Side-chain replacements in a minibinder for an SRPBCC protein

The target is an SRPBCC domain-containing protein from Alphaproteobacteria.

Target sequence: MATTKAEQAFDTVTVSEVIPAPVAAVWRAWTLPEEKMTWWGRSENLKLVLCEMDVRVGGRYRYGMAADGDTEVSEAAHGCYRVVEEEKRLVYTWSWGGEEPSVRDTLVTVIFERVDANATRVTVTHERQPTKRVATIHTEGWTHMLADLVLHVENGPGEH

Starting binder: QISPEILELIDELIELAREVGTPKAKVIARILEKYKNNPNYKFNPMHDFFFFESVLKKKLKKQQ

Predicted complex (target, then binder):
């Protein structure tokens, strides 16, 4: 008997967007720290102030966020890369928070699919959601993040 | 557009902030109300909700 759809509905989030840029540019926006610093996780309340990424299988990453007006990291996303297929697929673990993480060892898969020379479909599948509440937050969060990526590439991809 | 589920989370956090009642909690409530009333306000659900909830819960715990 197959697993019911109800189990998949709350523990897995899937969000997709067509980014108006070539696959290579979208890959760089996701994997180069200096580029990620321009679009990832920006808000009026928290800013990305540290971006460490060792983009290889077994490598670790940390996205350090600081409250507005601060330079010290208040909260961080962090994890470990499980799959790195250049310009095609990333799989990495995802935790949020320090000593008492709010989200622990979830799993993110990012698929990069060429639509045409100047458009890439990015699909994010975020598994192991601990609750429906967290899954709802991540659905909204990834939707915002991919919209920010669209704005990033439209405003000057690759040069920044 | 903010989904009904996210609006419910916003309302829950505003209520928690009101219960906490400190100056920082009042700022958090204003930020959440600003986002609720203006979806173009730069608010990022990926991390802002978890951060605000953590701050409010720590403040409430200190009052007890």
């Amino acid at each position: 008997m197959a697993t019911t759809k109800a189990e998949q509905a709350f523990d897995t989030v899937t969000v997709s967007e067509v980014i108006p840029a070539p696959v290579a540019a979208v890959w760089r926006a996701w994997t180069l720290p200096e580029e990620k610093m321009t679009w990832w996780g920006r808000s009026e309340n928290l800013k990305l102030v540290l971006c460490e990424m060792d983009v290889r299988v077994g490598g670790r990453y940390r996205y350090g966020m600081a409250a507005d007006g601060d330079t010290e990291v208040s909260e961080a996303a962090h994890g470990c890369y499980r799959v790195v297929e250049e310009e095609k697929r990333l799989v990495y673990t995802w935790s949020w928070g320090g000593e008492e993480p709010s989200v622990r060892d979830t799993l993110v898969t990012v698929i990069f699919e060429r639509v045409d020379a100047n458009a890439t479909r990015v699909t994010v599948t975020h598994e192991r959601q601990p609750t429906k509440r967290v899954a709802t937050i991540h659905t909204e969060g990834w939707t915002h993040m991919l919209a920010d990526l669209v704005l990033h590439v439209e405003n000057g991809p690759g040069e920044h | 557009q903010i989904s009904p589920e996210i609006l419910e989370l916003i309302d829950e956090l505003i209520e928690l902030a009101r219960e906490v009642g400190t100056p920082k909690a009042k700022v958090i409530a204003r930020i959440l109300e600003k986002y609720k009333n203006n979806p173009n306000y730069k608010f990022n659900p990926m991390h802002d909700f978890f951060f605000f909830e953590s701050v409010l819960k720590k403040k409430l715990k200190k009052q007890q």

Every structure and binding outcome here is a computational prediction, not a measurement.

Problem 1. Does M46W/F50D improve predicted binding to the target?

Solution. No, it makes it much worse. In the baseline, the best design so far, helix 3 rests M46 against the target's W94, W142 and M145, and F50 against its W96, V134 and I137. The variant has no reliable pose. Tryptophan may crowd the first site, and aspartate would bring charge into the oily second.

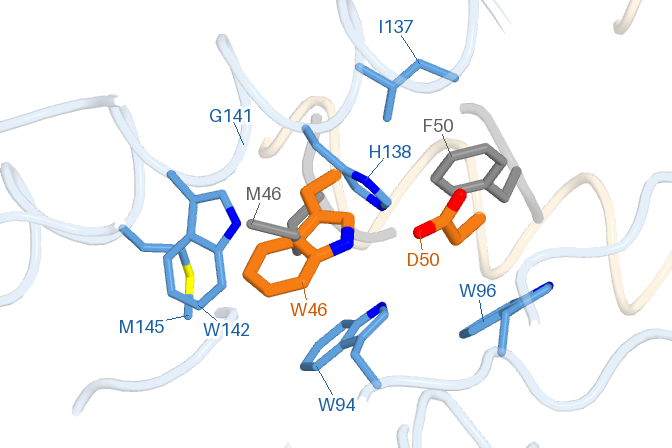
M46W/F50D near the target's W94, W96, I137 and W142, with old side chains gray, new ones orange and target residues blue. Each close-up shows one of several predicted models, with close polar atoms joined by dashes; the text follows the consensus of the predictions, so the two can differ.

Problem 2. Is predicted binding preserved, improved or reduced following I6F/K24R/H47F?

Solution. Greatly improved, and this becomes the baseline. Position 47 in helix 3 gives up a hydrogen bond to the target's G41 backbone but now reaches its W40, W94 and M145, a nonpolar pocket that plausibly suits phenylalanine. In helix 1, F6 adds the target's I137, while R24 makes no lasting contact. No single replacement can be credited.

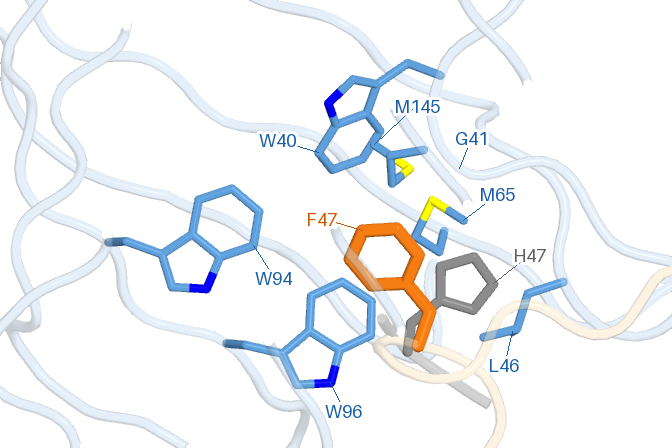
H47F with the target's W40, G41, W94, W96 and M145.

Problem 3. Where does F43Y/F47M/F51W stand against the baseline in predicted binding?

Solution. Far behind. The binder's loop residue 43 loses its backbone hydrogen bond to the target's H144. Methionine at 47 no longer reaches the target's W94 and M145, and tryptophan at 51, despite its size, loses the target's E75.

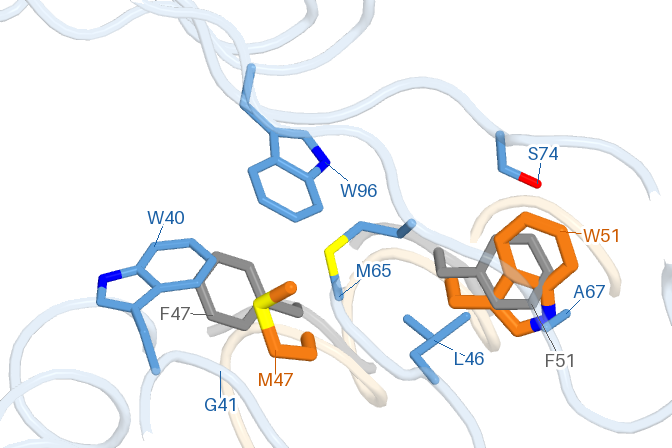
F47M/F51W with the target's W40, L46, M65, A67 and W96.

Problem 4. Does F43Y/F47M strengthen predicted binding?

Solution. No, it gets much weaker, even with the binder's F51 retained. The same contacts with the target's H144, W94 and M145 disappear. A flexible methionine probably fills the pocket less well than a flat ring, though F43Y may share the blame.

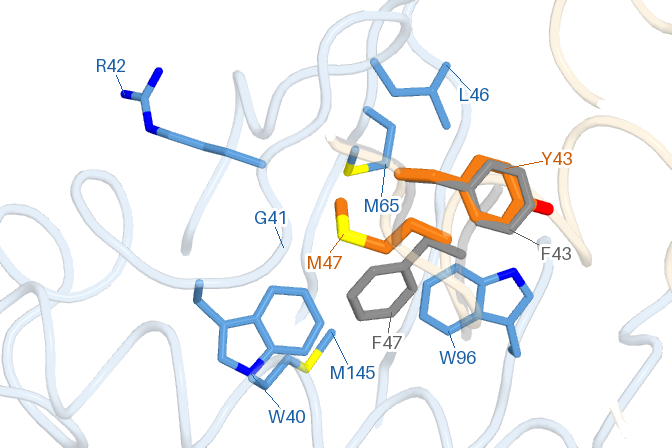
F43Y/F47M with the target's W40, G41, M65 and M145.

Problem 5. Does K42V/K59E improve predicted binding?

Solution. Yes, and both replacements enter the baseline. V42, in the binder's loop, keeps the backbone hydrogen bond to the target's E44 and adds contact with its R42. E59, in helix 3, has no steady partner. Valine may favor an extended backbone, but the contacts do not settle which replacement helps.

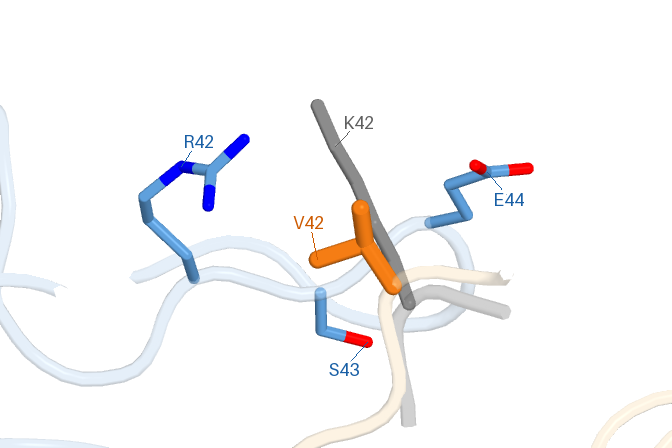
K42V beside the target's R42, S43 and E44.

Problem 6. Is predicted binding preserved, improved or reduced following V42K/F51K?

Solution. Reduced. Lysine at 42 trades contact with the target's R42 for a salt bridge to its D148. Lysine at 51 forms a hydrogen bond to the target's S74 but leaves its A67, probably a poor exchange for a ring covering a nonpolar patch.

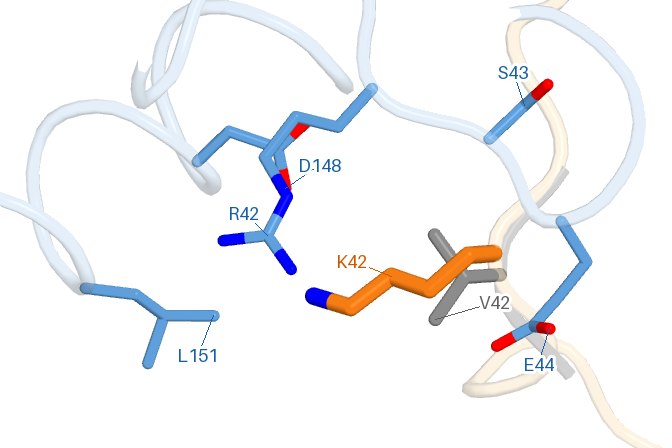
V42K with the target's R42, E44 and D148.

Problem 7. Where does I2N/M46Q/F51L stand in predicted binding?

Solution. Far behind the baseline. The binder's residue 2 only grazes the target either way. Glutamine at 46 loses the target's W94 and W142, and leucine at 51 keeps only the target's L46. A polar amide and a smaller side chain likely leave these surfaces poorly covered.

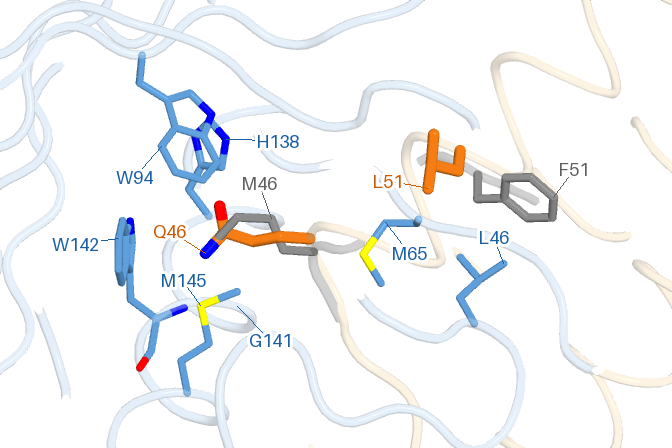
M46Q/F51L with the target's L46, W94, W142 and M145.

Problem 8. Does F49L/E53D strengthen predicted binding?

Solution. No, it gets much weaker. Both helix 3 positions keep their partners: L49 touches the target's I137, and D53 forms a salt bridge to its R133. However, the binder's S3, F6 and L9 each lose a contact. The shorter side chains may shift how helix 1 sits, although that hardly explains so large a drop.

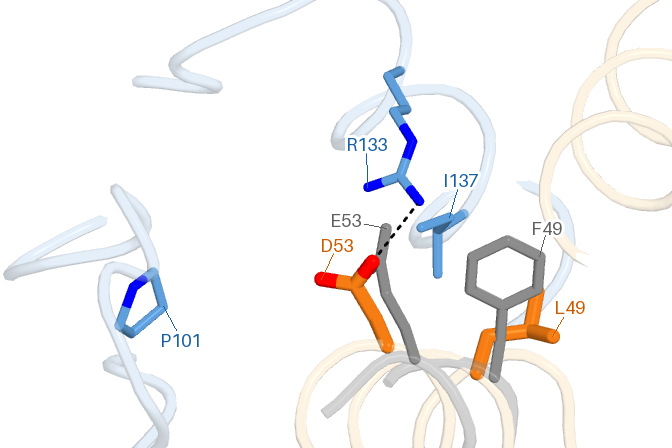
F49L/E53D with the target's R133 and I137.

Problem 9. Does E5V/F50Y/S54M improve predicted binding?

Solution. No, it is roughly neutral, so the baseline stays. V5 settles against the target's T136, and M54 only brushes its S74. Tyrosine at 50 still lies against the target's W96 and I137 and adds a hydrogen bond to its H138. This site seems to accept a hydroxyl when the ring remains.

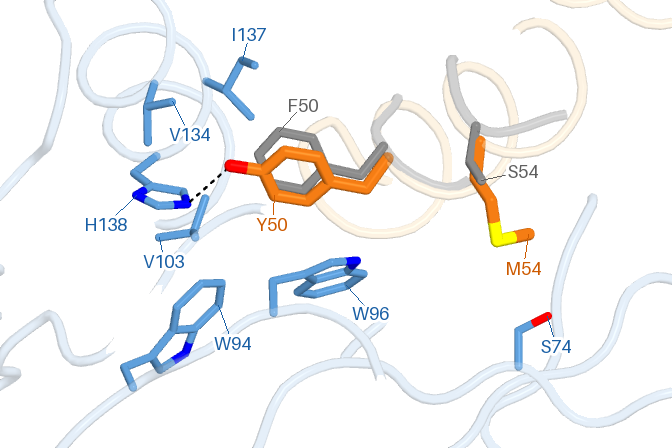
F50Y/S54M with the target's S74, W96, I137 and H138.

Problem 10. Is predicted binding preserved, improved or reduced following F6W/L9P?

Solution. Sharply reduced, with no dependable pose. In the baseline, these helix 1 residues together cover the target's R133, T136, I137 and E140. Proline lacks the backbone hydrogen donor a helix needs and probably distorts it; tryptophan's own effect is unknown.

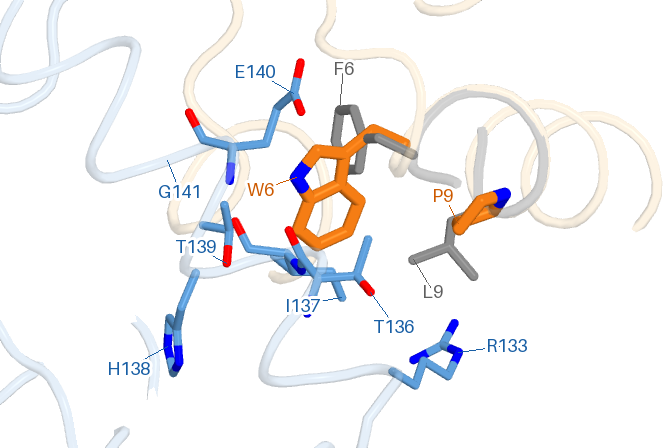
F6W/L9P laid onto the baseline's pose, near the target's R133, T136, I137 and E140.

Problem 11. Where does I2V/S3I/F47Y stand in predicted binding?

Solution. Behind the baseline. Near the binder's N-terminus, V2 gains firmer contact with the target's E140, but I3 cannot make serine's side-chain hydrogen bond to it. Tyrosine at 47 bonds to the target's W40 while losing its W94 and W96, suggesting that the hydroxyl displaces the ring.

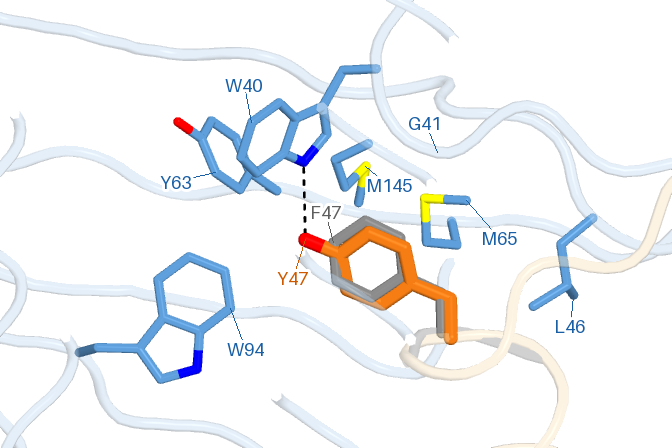
F47Y with the target's W40, G41, M65 and W94.

Problem 12. Does V42K/K57L strengthen predicted binding?

Solution. No, it stays about the same, and the baseline is kept. Lysine at 42 again pairs with the target's D148, while leucine at 57 in helix 3 gives up a salt bridge to its E100. Either these changes offset each other or position 42 is tolerant, which would point to F51K in trial 6.

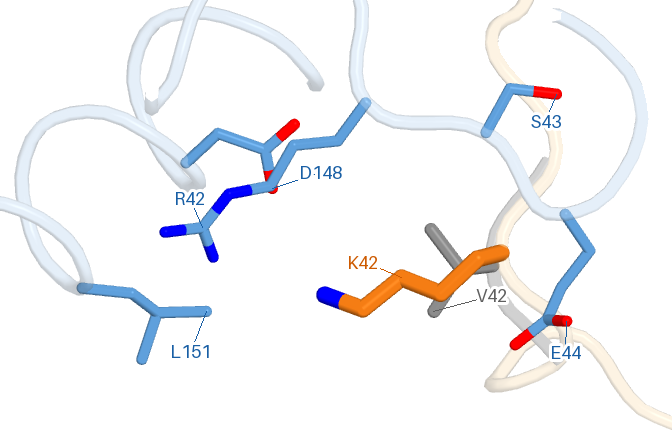
V42K beside the target's R42, S43, E44 and D148.

Problem 13. Does Y41L/D48E improve predicted binding?

Solution. No, it makes it worse. Leucine at loop position 41 loses tyrosine's hydrogen bond to the target's N45 and only skims its E44. Glutamate at 48 in helix 3 keeps the bonds to the target's S43 and N45, so the missing tyrosine is the likelier cause.

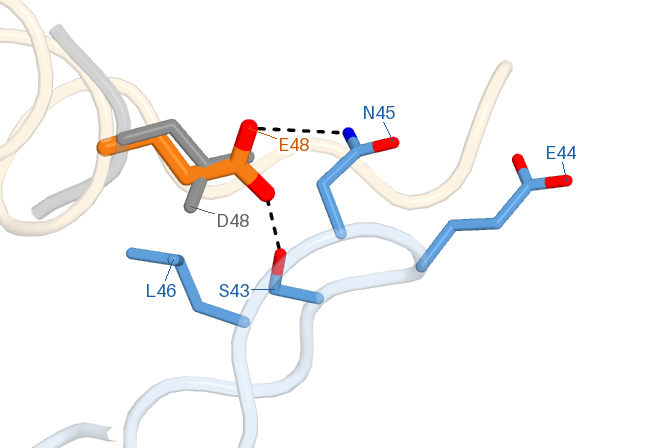
D48E with the target's S43, N45 and L46.

Problem 14. Is predicted binding preserved, improved or reduced following I31N/P45K?

Solution. Roughly preserved, and neither replacement is adopted. Asparagine at 31 in helix 2 loosens contact with the target's N45. Lysine at 45, where helix 3 begins, loses proline's contacts with the target's G141 and H144 but forms a salt bridge to its E140, which may compensate.

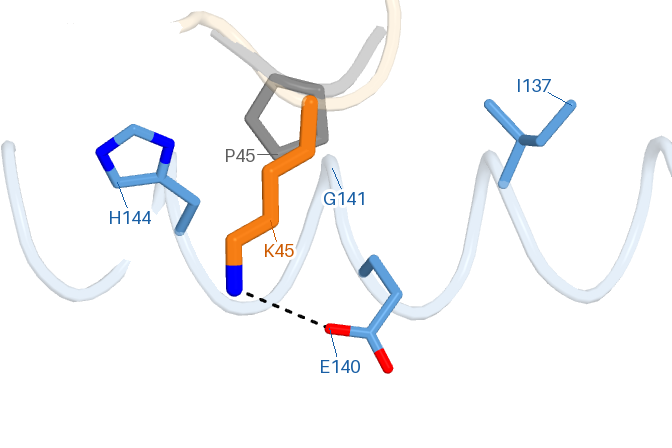
P45K with the target's E140, G141 and H144.

Problem 15. Where does F47R stand in predicted binding?

Solution. Far behind the baseline. Arginine forms hydrogen bonds to the backbone of the target's W40 and R42 but abandons its W94, W96 and M145. The binder's V42 also loses its backbone bond to the target's E44. This lone replacement suggests that polar bonds cannot substitute for a ring filling the pocket.

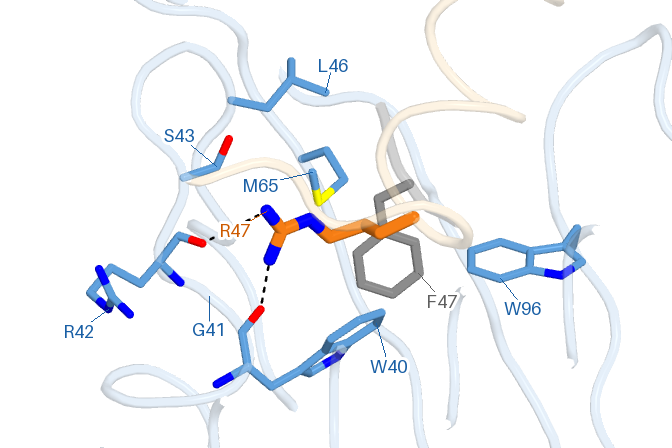
F47R with the target's W40, R42, M65 and W96.

Problem 16. Does L16F strengthen predicted binding?

Solution. Yes, and it joins the baseline. Neither side chain at this helix 1 position steadily touches the target. Elsewhere, the binder's F50 gains the target's S102 and V103, while contacts around the target's N45 rearrange. Better packing within the binder is possible, but the contacts offer no clear explanation.

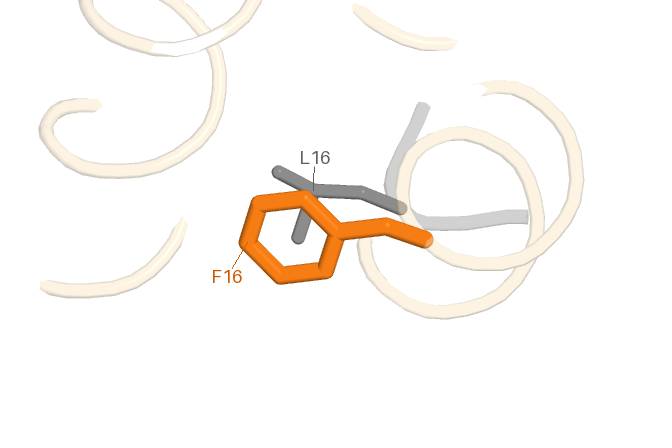
L16F, with no target residue close enough to be drawn.

Problem 17. Does F43Q/F47A improve predicted binding?

Solution. No, it makes it much worse. The binder's residue 43 touches the target only lightly before and after. Alanine at 47 retains just the target's M65 and W96, probably leaving a cavity, and the binder's V42 again loses its backbone bond to the target's E44.

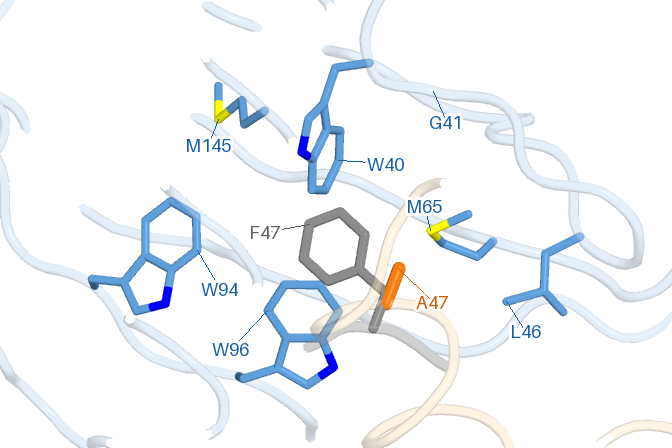
F47A with the target's W40, M65, W94, W96 and M145.

The best design comes from trial 16 and carries I6F/L16F/K24R/K42V/H47F/K59E. It is predicted to bind far better than the starting binder, with a confidently modelled interface.

Final binder: QISPEFLELIDELIEFAREVGTPRAKVIARILEKYKNNPNYVFNPMFDFFFFESVLKKELKKQQ

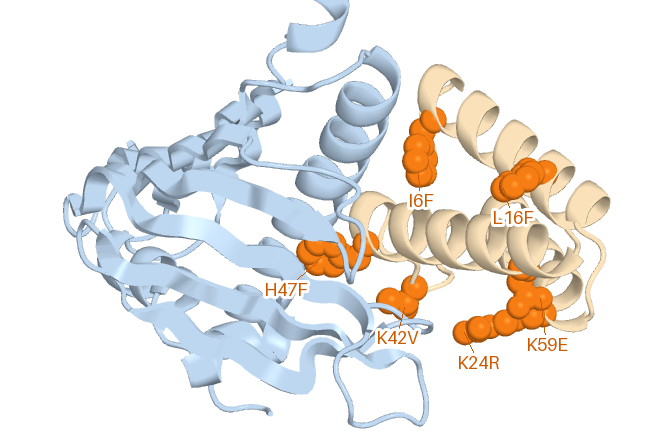
The final complex, with the target pale blue, the binder pale orange and side chains that differ from the start as orange spheres.

The predictions favor a nonpolar core on the binder's helix 3. Phenylalanine suits position 47, among the target's W40, M65, W94, W96 and M145; every variant replacing it falls behind, though only arginine is tested alone. Beside it, they favor methionine at 46 against the target's W94 and W142, phenylalanine or tyrosine at 50 against its W96 and I137, and phenylalanine at 51 over its L46 and A67.

Around that core, the favored binder uses F6, L9 and F49 to cover the target's I137, and E53 to pair with its R133. The binder's S3 forms hydrogen bonds to the target's E140, while Y41, D48 and the backbone of residue 42 hold the target's S43 to N45 loop. Away from the interface, phenylalanine is preferred to leucine at 16, and lysine appears tolerable at the binder's edge positions 42 and 45.

Although most evidence comes from combined replacements, the predictions argue against charged or undersized side chains in the core, proline within helix 1, and trading nonpolar packing in the core for an extra hydrogen bond.